# Mutating a nanobody against a Crp/Fnr family regulator

The starting design is a 113-residue nanobody that sits against a Crp/Fnr family transcriptional regulator from Methylorubrum, using its framework as well as its three CDR loops. All structures and outcomes here come from a structure prediction model, not from measurement, and real binding may differ.

Target sequence: MVHLDPIQARPNIRLGSSGETGIGPLLLLIEPDPVVGLDLADALKGAGLRVFGPLPDAASGLTLLPHVSPDYVVIGLLQGDEAGANLIVSLRLRSIPFVAHGSPDATGGVPVDVLLYEPVLAQDVVASVLALPDGRAA

Starting nanobody: QVQLQESGGGLVQAGGSLRLSCAASGNTSSIKVMGWYRQAPGKEREFVAAITRGGSTVYADSVKGRFTISRDNAKNTVYLQMNSLKPEDTAVYYCASIVTDYWGQGTQVTVSS

This is the structural model for those sequences.
């Protein structure tokens, strides 16, 4: 009887789409616009990411972030969104890579490494996420 | 590992209510966030609600005010109370351990008009 040790036999290298091994990176999606949120979630899932959300606001993200520890985050920012700015600060303190979209004013002056200005295509968000550092490799 | 088993699905008239249960067994101490997803025929699986071990909750906009997620930590069980059901809520409902990626087999909810 031959069996493989599941942990030691599993490749750590991602081949093809990120979902080929049955486990992909976890992305937390914060998106106040429900139409945009469903479109982004679908596109991100199609790229091999496990998507948690879309959550309707940054406050929900702040509530869940300590418990989820995602590999990536996508944030749709609203003007004057103090919770959005606080979420960005928390992500930076936790060294979680993220992509934001919205206006620069929505960050509350907090630096954002990847900010996509609206209007943004779902494929541009996906491309930006795929270019982020692997949050799980470190 | 962890096994999740949904129950409580069924056929209900629009405007009615159902309560889904998700019993967790195995190494449940590692579970920090439990949630519900749903998948209608021909559509992608979509997020419905999540709850932390401490009881904090979040909901998708499409179910806010109608659905309530809760948990009984002593029984390792999460519940989804679904009120004011609409035909659009018809789907297979899946329980999930979000961070650890364990999933139930799903339970069918059908809301007739």
């Amino acid at each position: 009887m031959v069996h493989l040790d599941p942990i030691q036999a599993r490749p750590n290298i991602r081949l093809g789409s990120s979902g080929e091994t049955g486990i992909g990176p976890l992305l937390l999606l914060i998106e106040p616009d429900p139409v945009v949120g469903l479109d982004l979630a679908d596109a991100l899932k199609g790229a091999g990411l496990r998507v948690f959300g879309p959550l309707p606001d940054a406050a929900s993200g702040l509530t869940l972030l300590p418990h989820v520890s995602p590999d990536y985050v996508v944030i749709g920012l609203l003007q004057g969104d103090e919770a959005g700015a606080n979420l960005i600060v928390s992500l930076r303190l936790r060294s979680i890579p993220f992509v934001a979209h919205g206006s620069p004013d929505a960050t509350g002056g907090v630096p954002v490494d990847v900010l996509l200005y609206e209007p943004v295509l779902a494929q541009d968000v996906v491309a930006s996420v795929l270019a982020l550092p692997d949050g799980r490799a470190a | 590992q962890v096994q999740l088993q949904e129950s409580g699905g069924g056929l209900v008239q629009a405007g009615g209510s159902l309560r889904l249960s998700c019993a967790a067994s195995g190494n449940t101490s590692s579970i920090k966030v439990m949630g519900w997803y749903r998948q209608a025929p021909g559509k992608e699986r979509e997020f419905v609600a999540a709850i932390t071990r401490g009881g904090s909750t979040v909901y998708a906009d499409s179910v806010k005010g109608r659905f309530t997620i809760s948990r009984d930590n002593a029984k390792n069980t999460v519940y989804l109370q679904m009120n004011s059901l609409k035909p659009e809520d018809t789907a297979v409902y899946y329980c999930a351990s979000i961070v650890t990626d364990y999933w139930g087999q799903g339970t069918q909810v059908t809301v007739s008009s």

Residues are numbered sequentially along each chain, not by an antibody scheme. The binder's F47, A50 and I98 gather around F52 on a target strand. Its V33, T52, V58 and V99 lie along a helical stretch carrying target S60, L64, H67 and V68. Binder D101 forms a salt bridge with target R50, and binder R45 makes a backbone hydrogen bond to target K45.

## Y59N

Q: What does Y59N, in CDR2, do to the starting design?

A: Predicted binding is stronger, and this candidate becomes the current lead. Both tyrosine and the smaller asparagine only graze target P56. The pose shifts, but the contacts do not explain the gain.

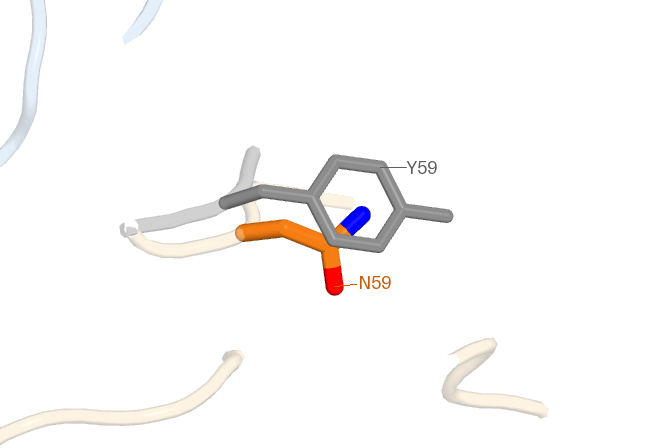
Y59N, with no target residue near enough to draw; close-ups show the old side chain in gray, the new one in orange and target residues in blue. These views use one predicted model apiece and draw its polar contacts as dashes; the text goes by what most predictions agree on, which may be fewer bonds.

## V33I, A50V and Y102A

Q: How do V33I in CDR1, A50V in CDR2 and Y102A in CDR3 fare together?

A: The candidate underperforms badly in silico and is dropped. I33 keeps target H67 and adds V68, V50 keeps target F52 and adds L64, and A102 loses a faint contact with target S17. The added bulk at 33 and 50 may be what moves the binder, but no mutation is isolated.

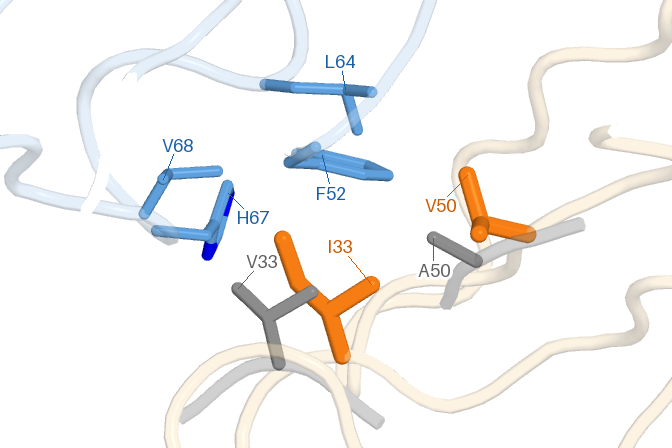
V33I and A50V with target F52, L64, H67 and V68.

## D101W

Q: What follows from D101W, which replaces a CDR3 acid with a large aromatic?

A: Predicted binding is much weaker, so the current lead stands. D101 rests against target I23 and pairs with the positive charge of target R50. Tryptophan cannot form that salt bridge, and the model no longer places the binder reliably.

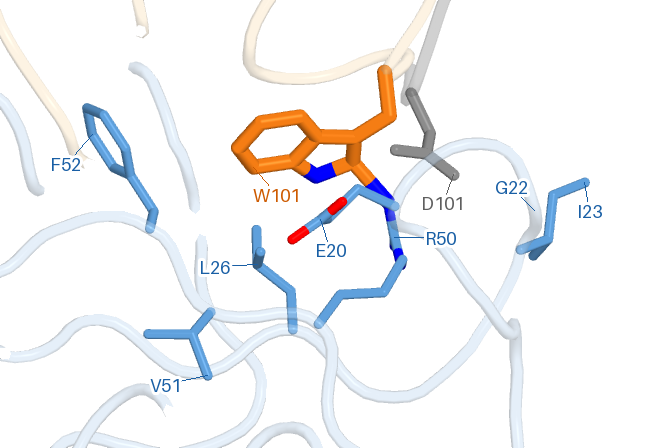
D101W with target residues including I23, L26 and R50.

## V58H

Q: How does V58H, in CDR2, compare with the current lead?

A: It underperforms by a wide margin in silico and is set aside. Valine offers target S60 and L64 a compact nonpolar surface. Histidine is larger and more polar, and this candidate's pose is too uncertain to assign it contacts.

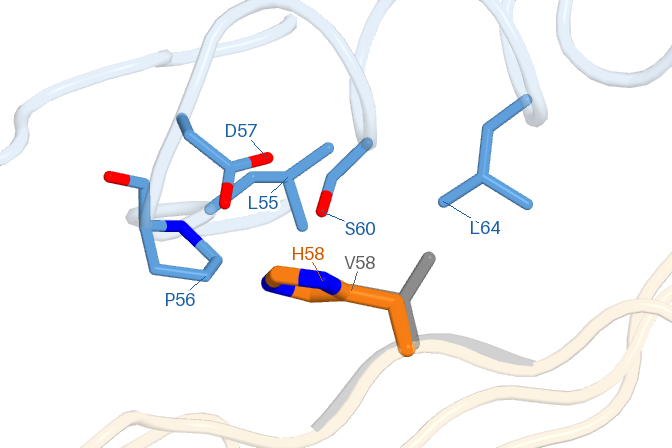
V58H laid onto the earlier design's pose, near target P56, S60 and L64.

## T52L

Q: What is the effect of T52L, in CDR2?

A: Predicted binding is weaker, and threonine stays. Leucine keeps the contact with target H67 and also reaches L64, but the pose shifts and binder V33 trades target H67 for F52. That rearrangement may offset the added packing in this background.

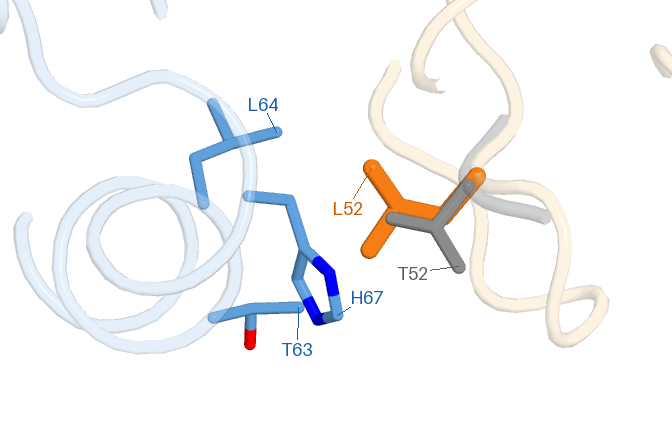
T52L with target T63, L64 and H67.

## V58H, D101W and Y102L

Q: What happens when V58H and D101W are combined with Y102L?

A: The candidate far outperforms the current lead in silico and replaces it. H58 keeps valine's contacts with target S60 and L64, adds T63 and hydrogen-bonds to S60. W101 gives up the salt bridge and target I23 to lie against target L26 and R50, whose long side chains can suit a broad ring. L102 loses tyrosine's light touch on target S17 and finds no lasting partner.

In the shifted pose, binder Y37 hydrogen-bonds to the backbone of target V51, binder D61 meets target P34, and binder E44 no longer sits near the like charge of target D42. Since V58H and D101W each do poorly alone, the mutations appear to depend on one another, and none earns separate credit.

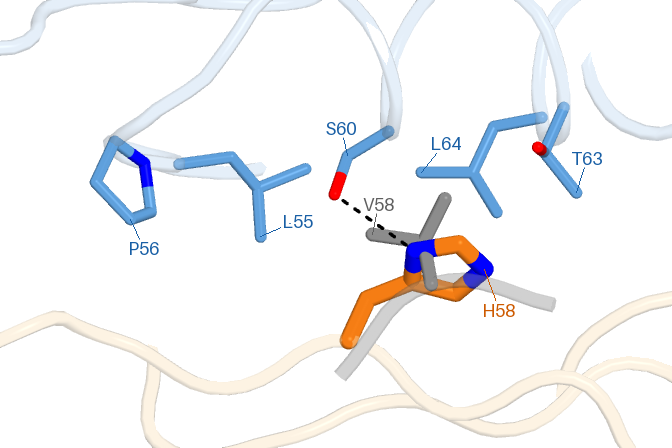
V58H with target residues including S60, T63 and L64.

## S56R, T100S and L102I

Q: How does the current lead respond to S56R in CDR2 with T100S and L102I in CDR3?

A: Its predicted binding becomes far weaker, and none of the three is kept. Beforehand, S56 only brushes target T63, T100 skims target I23, and L102 has no stable contact. Afterward the model settles on no dependable pose, which those slight contacts do not explain.

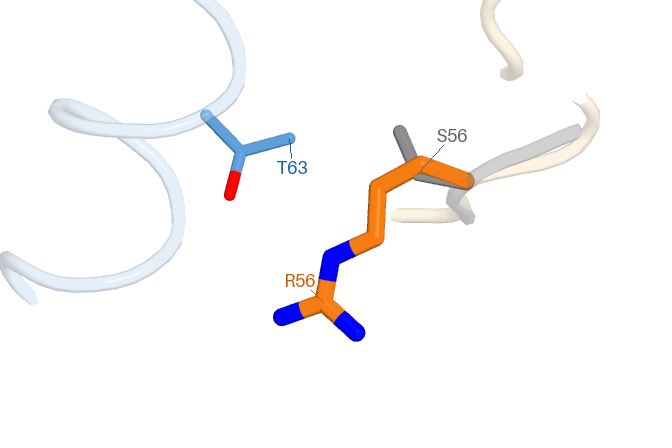
S56R laid onto the earlier design's pose, beside target T63.

## T100Y

Q: What does T100Y do on its own?

A: It underperforms heavily in silico, so T100 remains. A glancing contact with target I23 becomes an equally faint one with target R50, and binder V33 gains target V68 as the pose moves. The large ring may disturb CDR3, though the contacts give no clear cause.

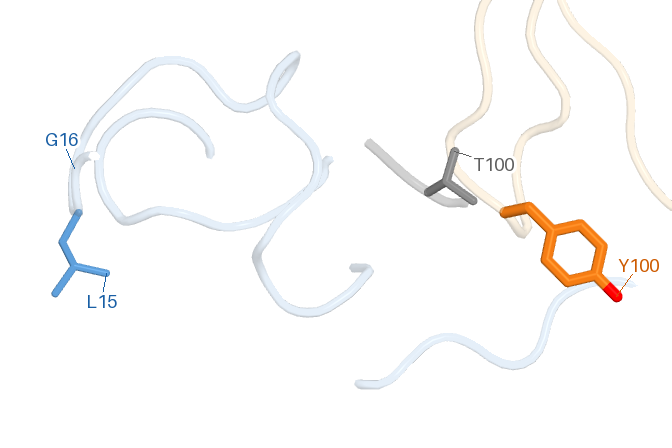
T100Y with target L15 and G16.

## T52L with H58, W101 and L102 present

Q: How does T52L fare in this background?

A: Predicted binding is about the same, and the current lead is retained. Leucine again adds target L64 to the contact with H67, while binder E46 loses target L38 in a shifted pose. The effect of this mutation seems to depend on the rest of the binder.

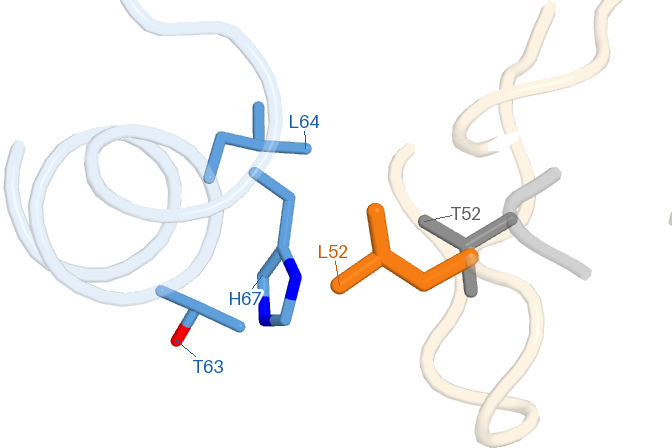
T52L beside target T63, L64 and H67.

## H58V, T100Y and L102Y

Q: What comes of the reversions H58V and L102Y, together with T100Y?

A: Much weaker predicted binding rules this candidate out. V58 touches target P56, S60 and L64 but loses T63 and the hydrogen bond to S60. Y100 grazes target R50 in place of I23, and position 102 still lacks a steady partner. T100Y is very costly alone, so the loss cannot be pinned on the missing hydrogen bond.

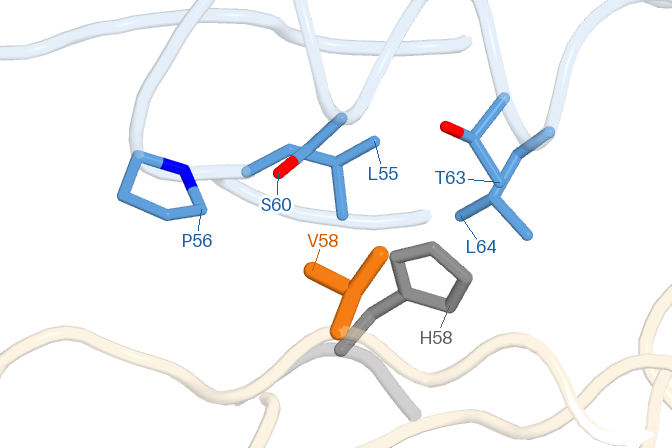
H58V with target residues including P56, S60, T63 and L64.

## V99Y

Q: What is the result of V99Y, in CDR3?

A: The candidate underperforms sharply in silico and is discarded. V99 sits against target V68, a match of two small hydrophobic side chains. With tyrosine the binder has no reliable placement, perhaps because the ring is too large for that spot.

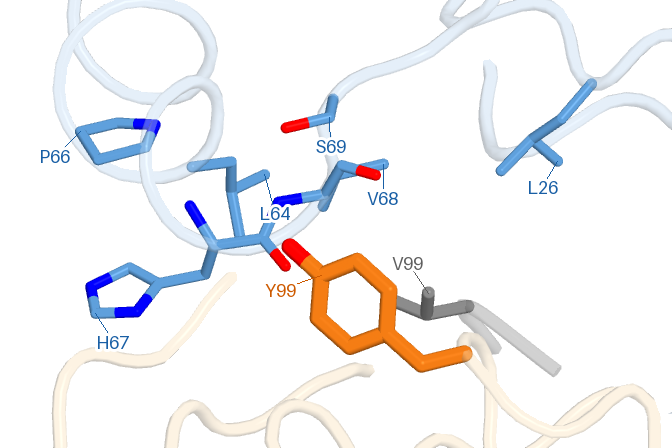
V99Y laid onto the earlier design's pose, near target L26, H67 and V68.

## V33I, N59L and L102P

Q: How do V33I, N59L and L102P, one in each CDR, perform?

A: Predicted binding is far weaker, leaving the current lead unchanged. V33 nestles against target F52 and H67, N59 lightly touches target L55 and P56, and L102 has no regular contact. The new pose is too uncertain to read. Isoleucine could crowd its site or proline could bend CDR3, but the effects are not separated.

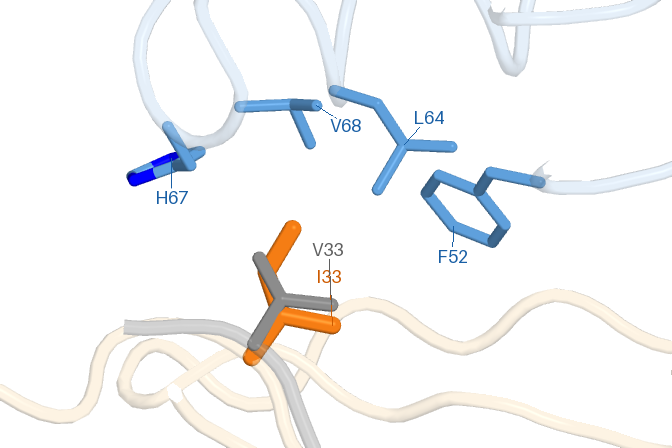
V33I laid onto the earlier design's pose, with target F52, L64, H67 and V68.

## H58V, V99N and W101D

Q: What happens when V99N accompanies the reversions H58V and W101D?

A: In silico the candidate greatly underperforms, and it is not carried forward. N99 replaces nonpolar contact with target V68 by hydrogen bonds to the backbone of H67 and V68. V58 loses target T63 and the bond to S60, while D101 loses target L26 and touches R50 without restoring the salt bridge. The shifted binder also lets go of target L38 and P34. The new hydrogen bonds apparently do not repay these losses.

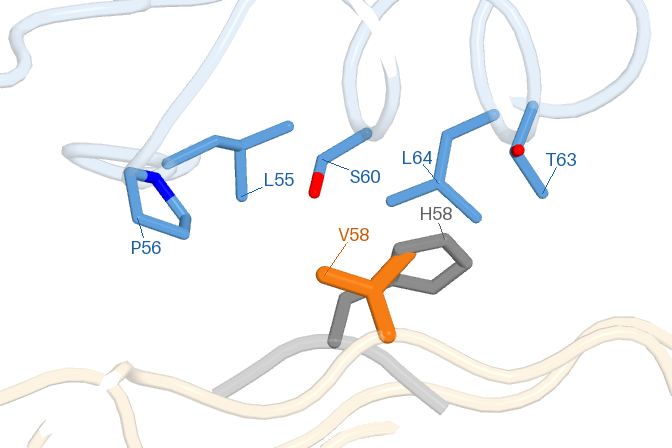
H58V near target S60, T63 and L64.

## K32N, T52L and N59Y

Q: What do K32N in CDR1, T52L and the reversion N59Y do together?

A: Predicted binding is stronger, and the candidate becomes the current lead. K32 only skims target H67, whereas the shorter, neutral N32 hydrogen-bonds to it. L52 again adds target L64 to H67, and Y59, like N59, just brushes target L55 and P56. As the pose adjusts, binder V33 gains target V68 and binder E46 loses target L38. T52L alone makes little difference to the same parent, so the new hydrogen bond is a plausible contributor, though K32N is not isolated.

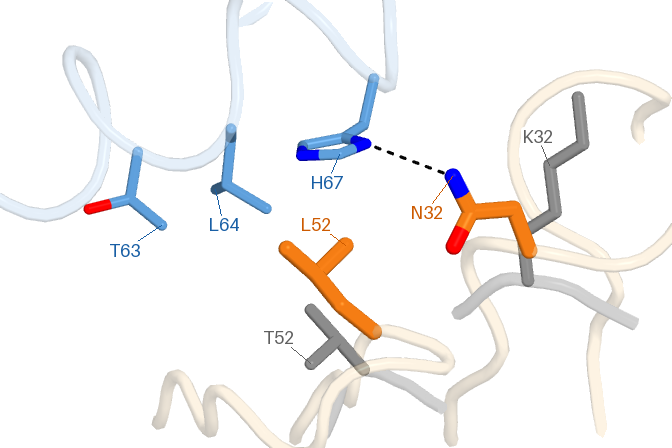
T52L and K32N with target T63, L64 and H67.

## S56T, I98V and V99L

Q: How do the conservative mutations S56T, I98V and V99L fare?

A: Together they underperform severely in silico and are rejected. In the current lead, S56 scarcely reaches target T63, while I98 presses on target F52 and V99 on target V68. The candidate cannot be placed with confidence. Shortening one hydrophobic side chain while lengthening its neighbor may spoil the fit of CDR3.

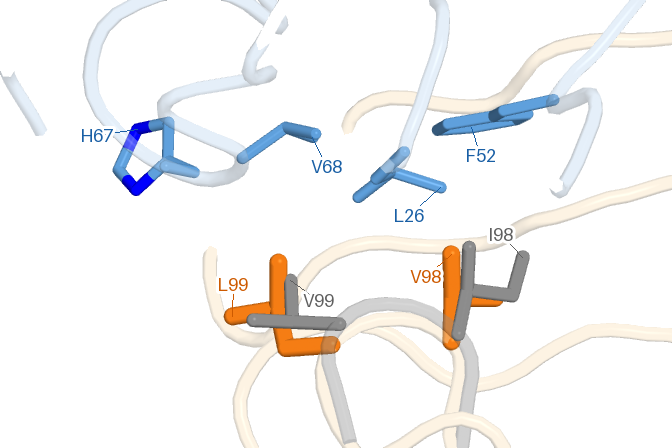
V99L and I98V laid onto the earlier design's pose, with target L26, F52, H67 and V68.

## What this target wants from a binder

The best design overall comes from the K32N, T52L and N59Y candidate. It differs from the start by K32N, T52L, V58H, D101W and Y102L, has a confidently modelled interface, and far outperforms the start in silico.

Final nanobody: QVQLQESGGGLVQAGGSLRLSCAASGNTSSINVMGWYRQAPGKEREFVAAILRGGSTHYADSVKGRFTISRDNAKNTVYLQMNSLKPEDTAVYYCASIVTWLWGQGTQVTVSS

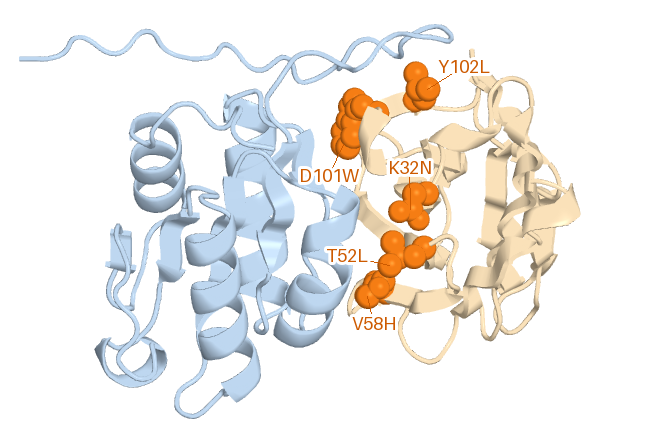
The final complex, with the target pale blue, the binder pale orange and side chains that differ from the start as orange spheres.

The predictions favor a closely fitted hydrophobic core, with binder V33, F47, A50 and I98 around target F52, and binder V33, L52 and V99 along target L64, H67 and V68. Hydrogen bonds support it: binder N32 to target H67, binder H58 to target S60, and backbone bonds linking binder Y37 and R45 with target V51 and K45. A large aromatic at binder position 101 suits target G22, L26 and R50, but W101 is favored only in company with H58 and L102.

The predictions disfavor tyrosine at binder positions 99 and 100, and H58 or W101 introduced alone. Enlarging binder V33 or A50, shortening I98, or otherwise replacing V99 also looks risky, although that evidence comes only from combined mutations.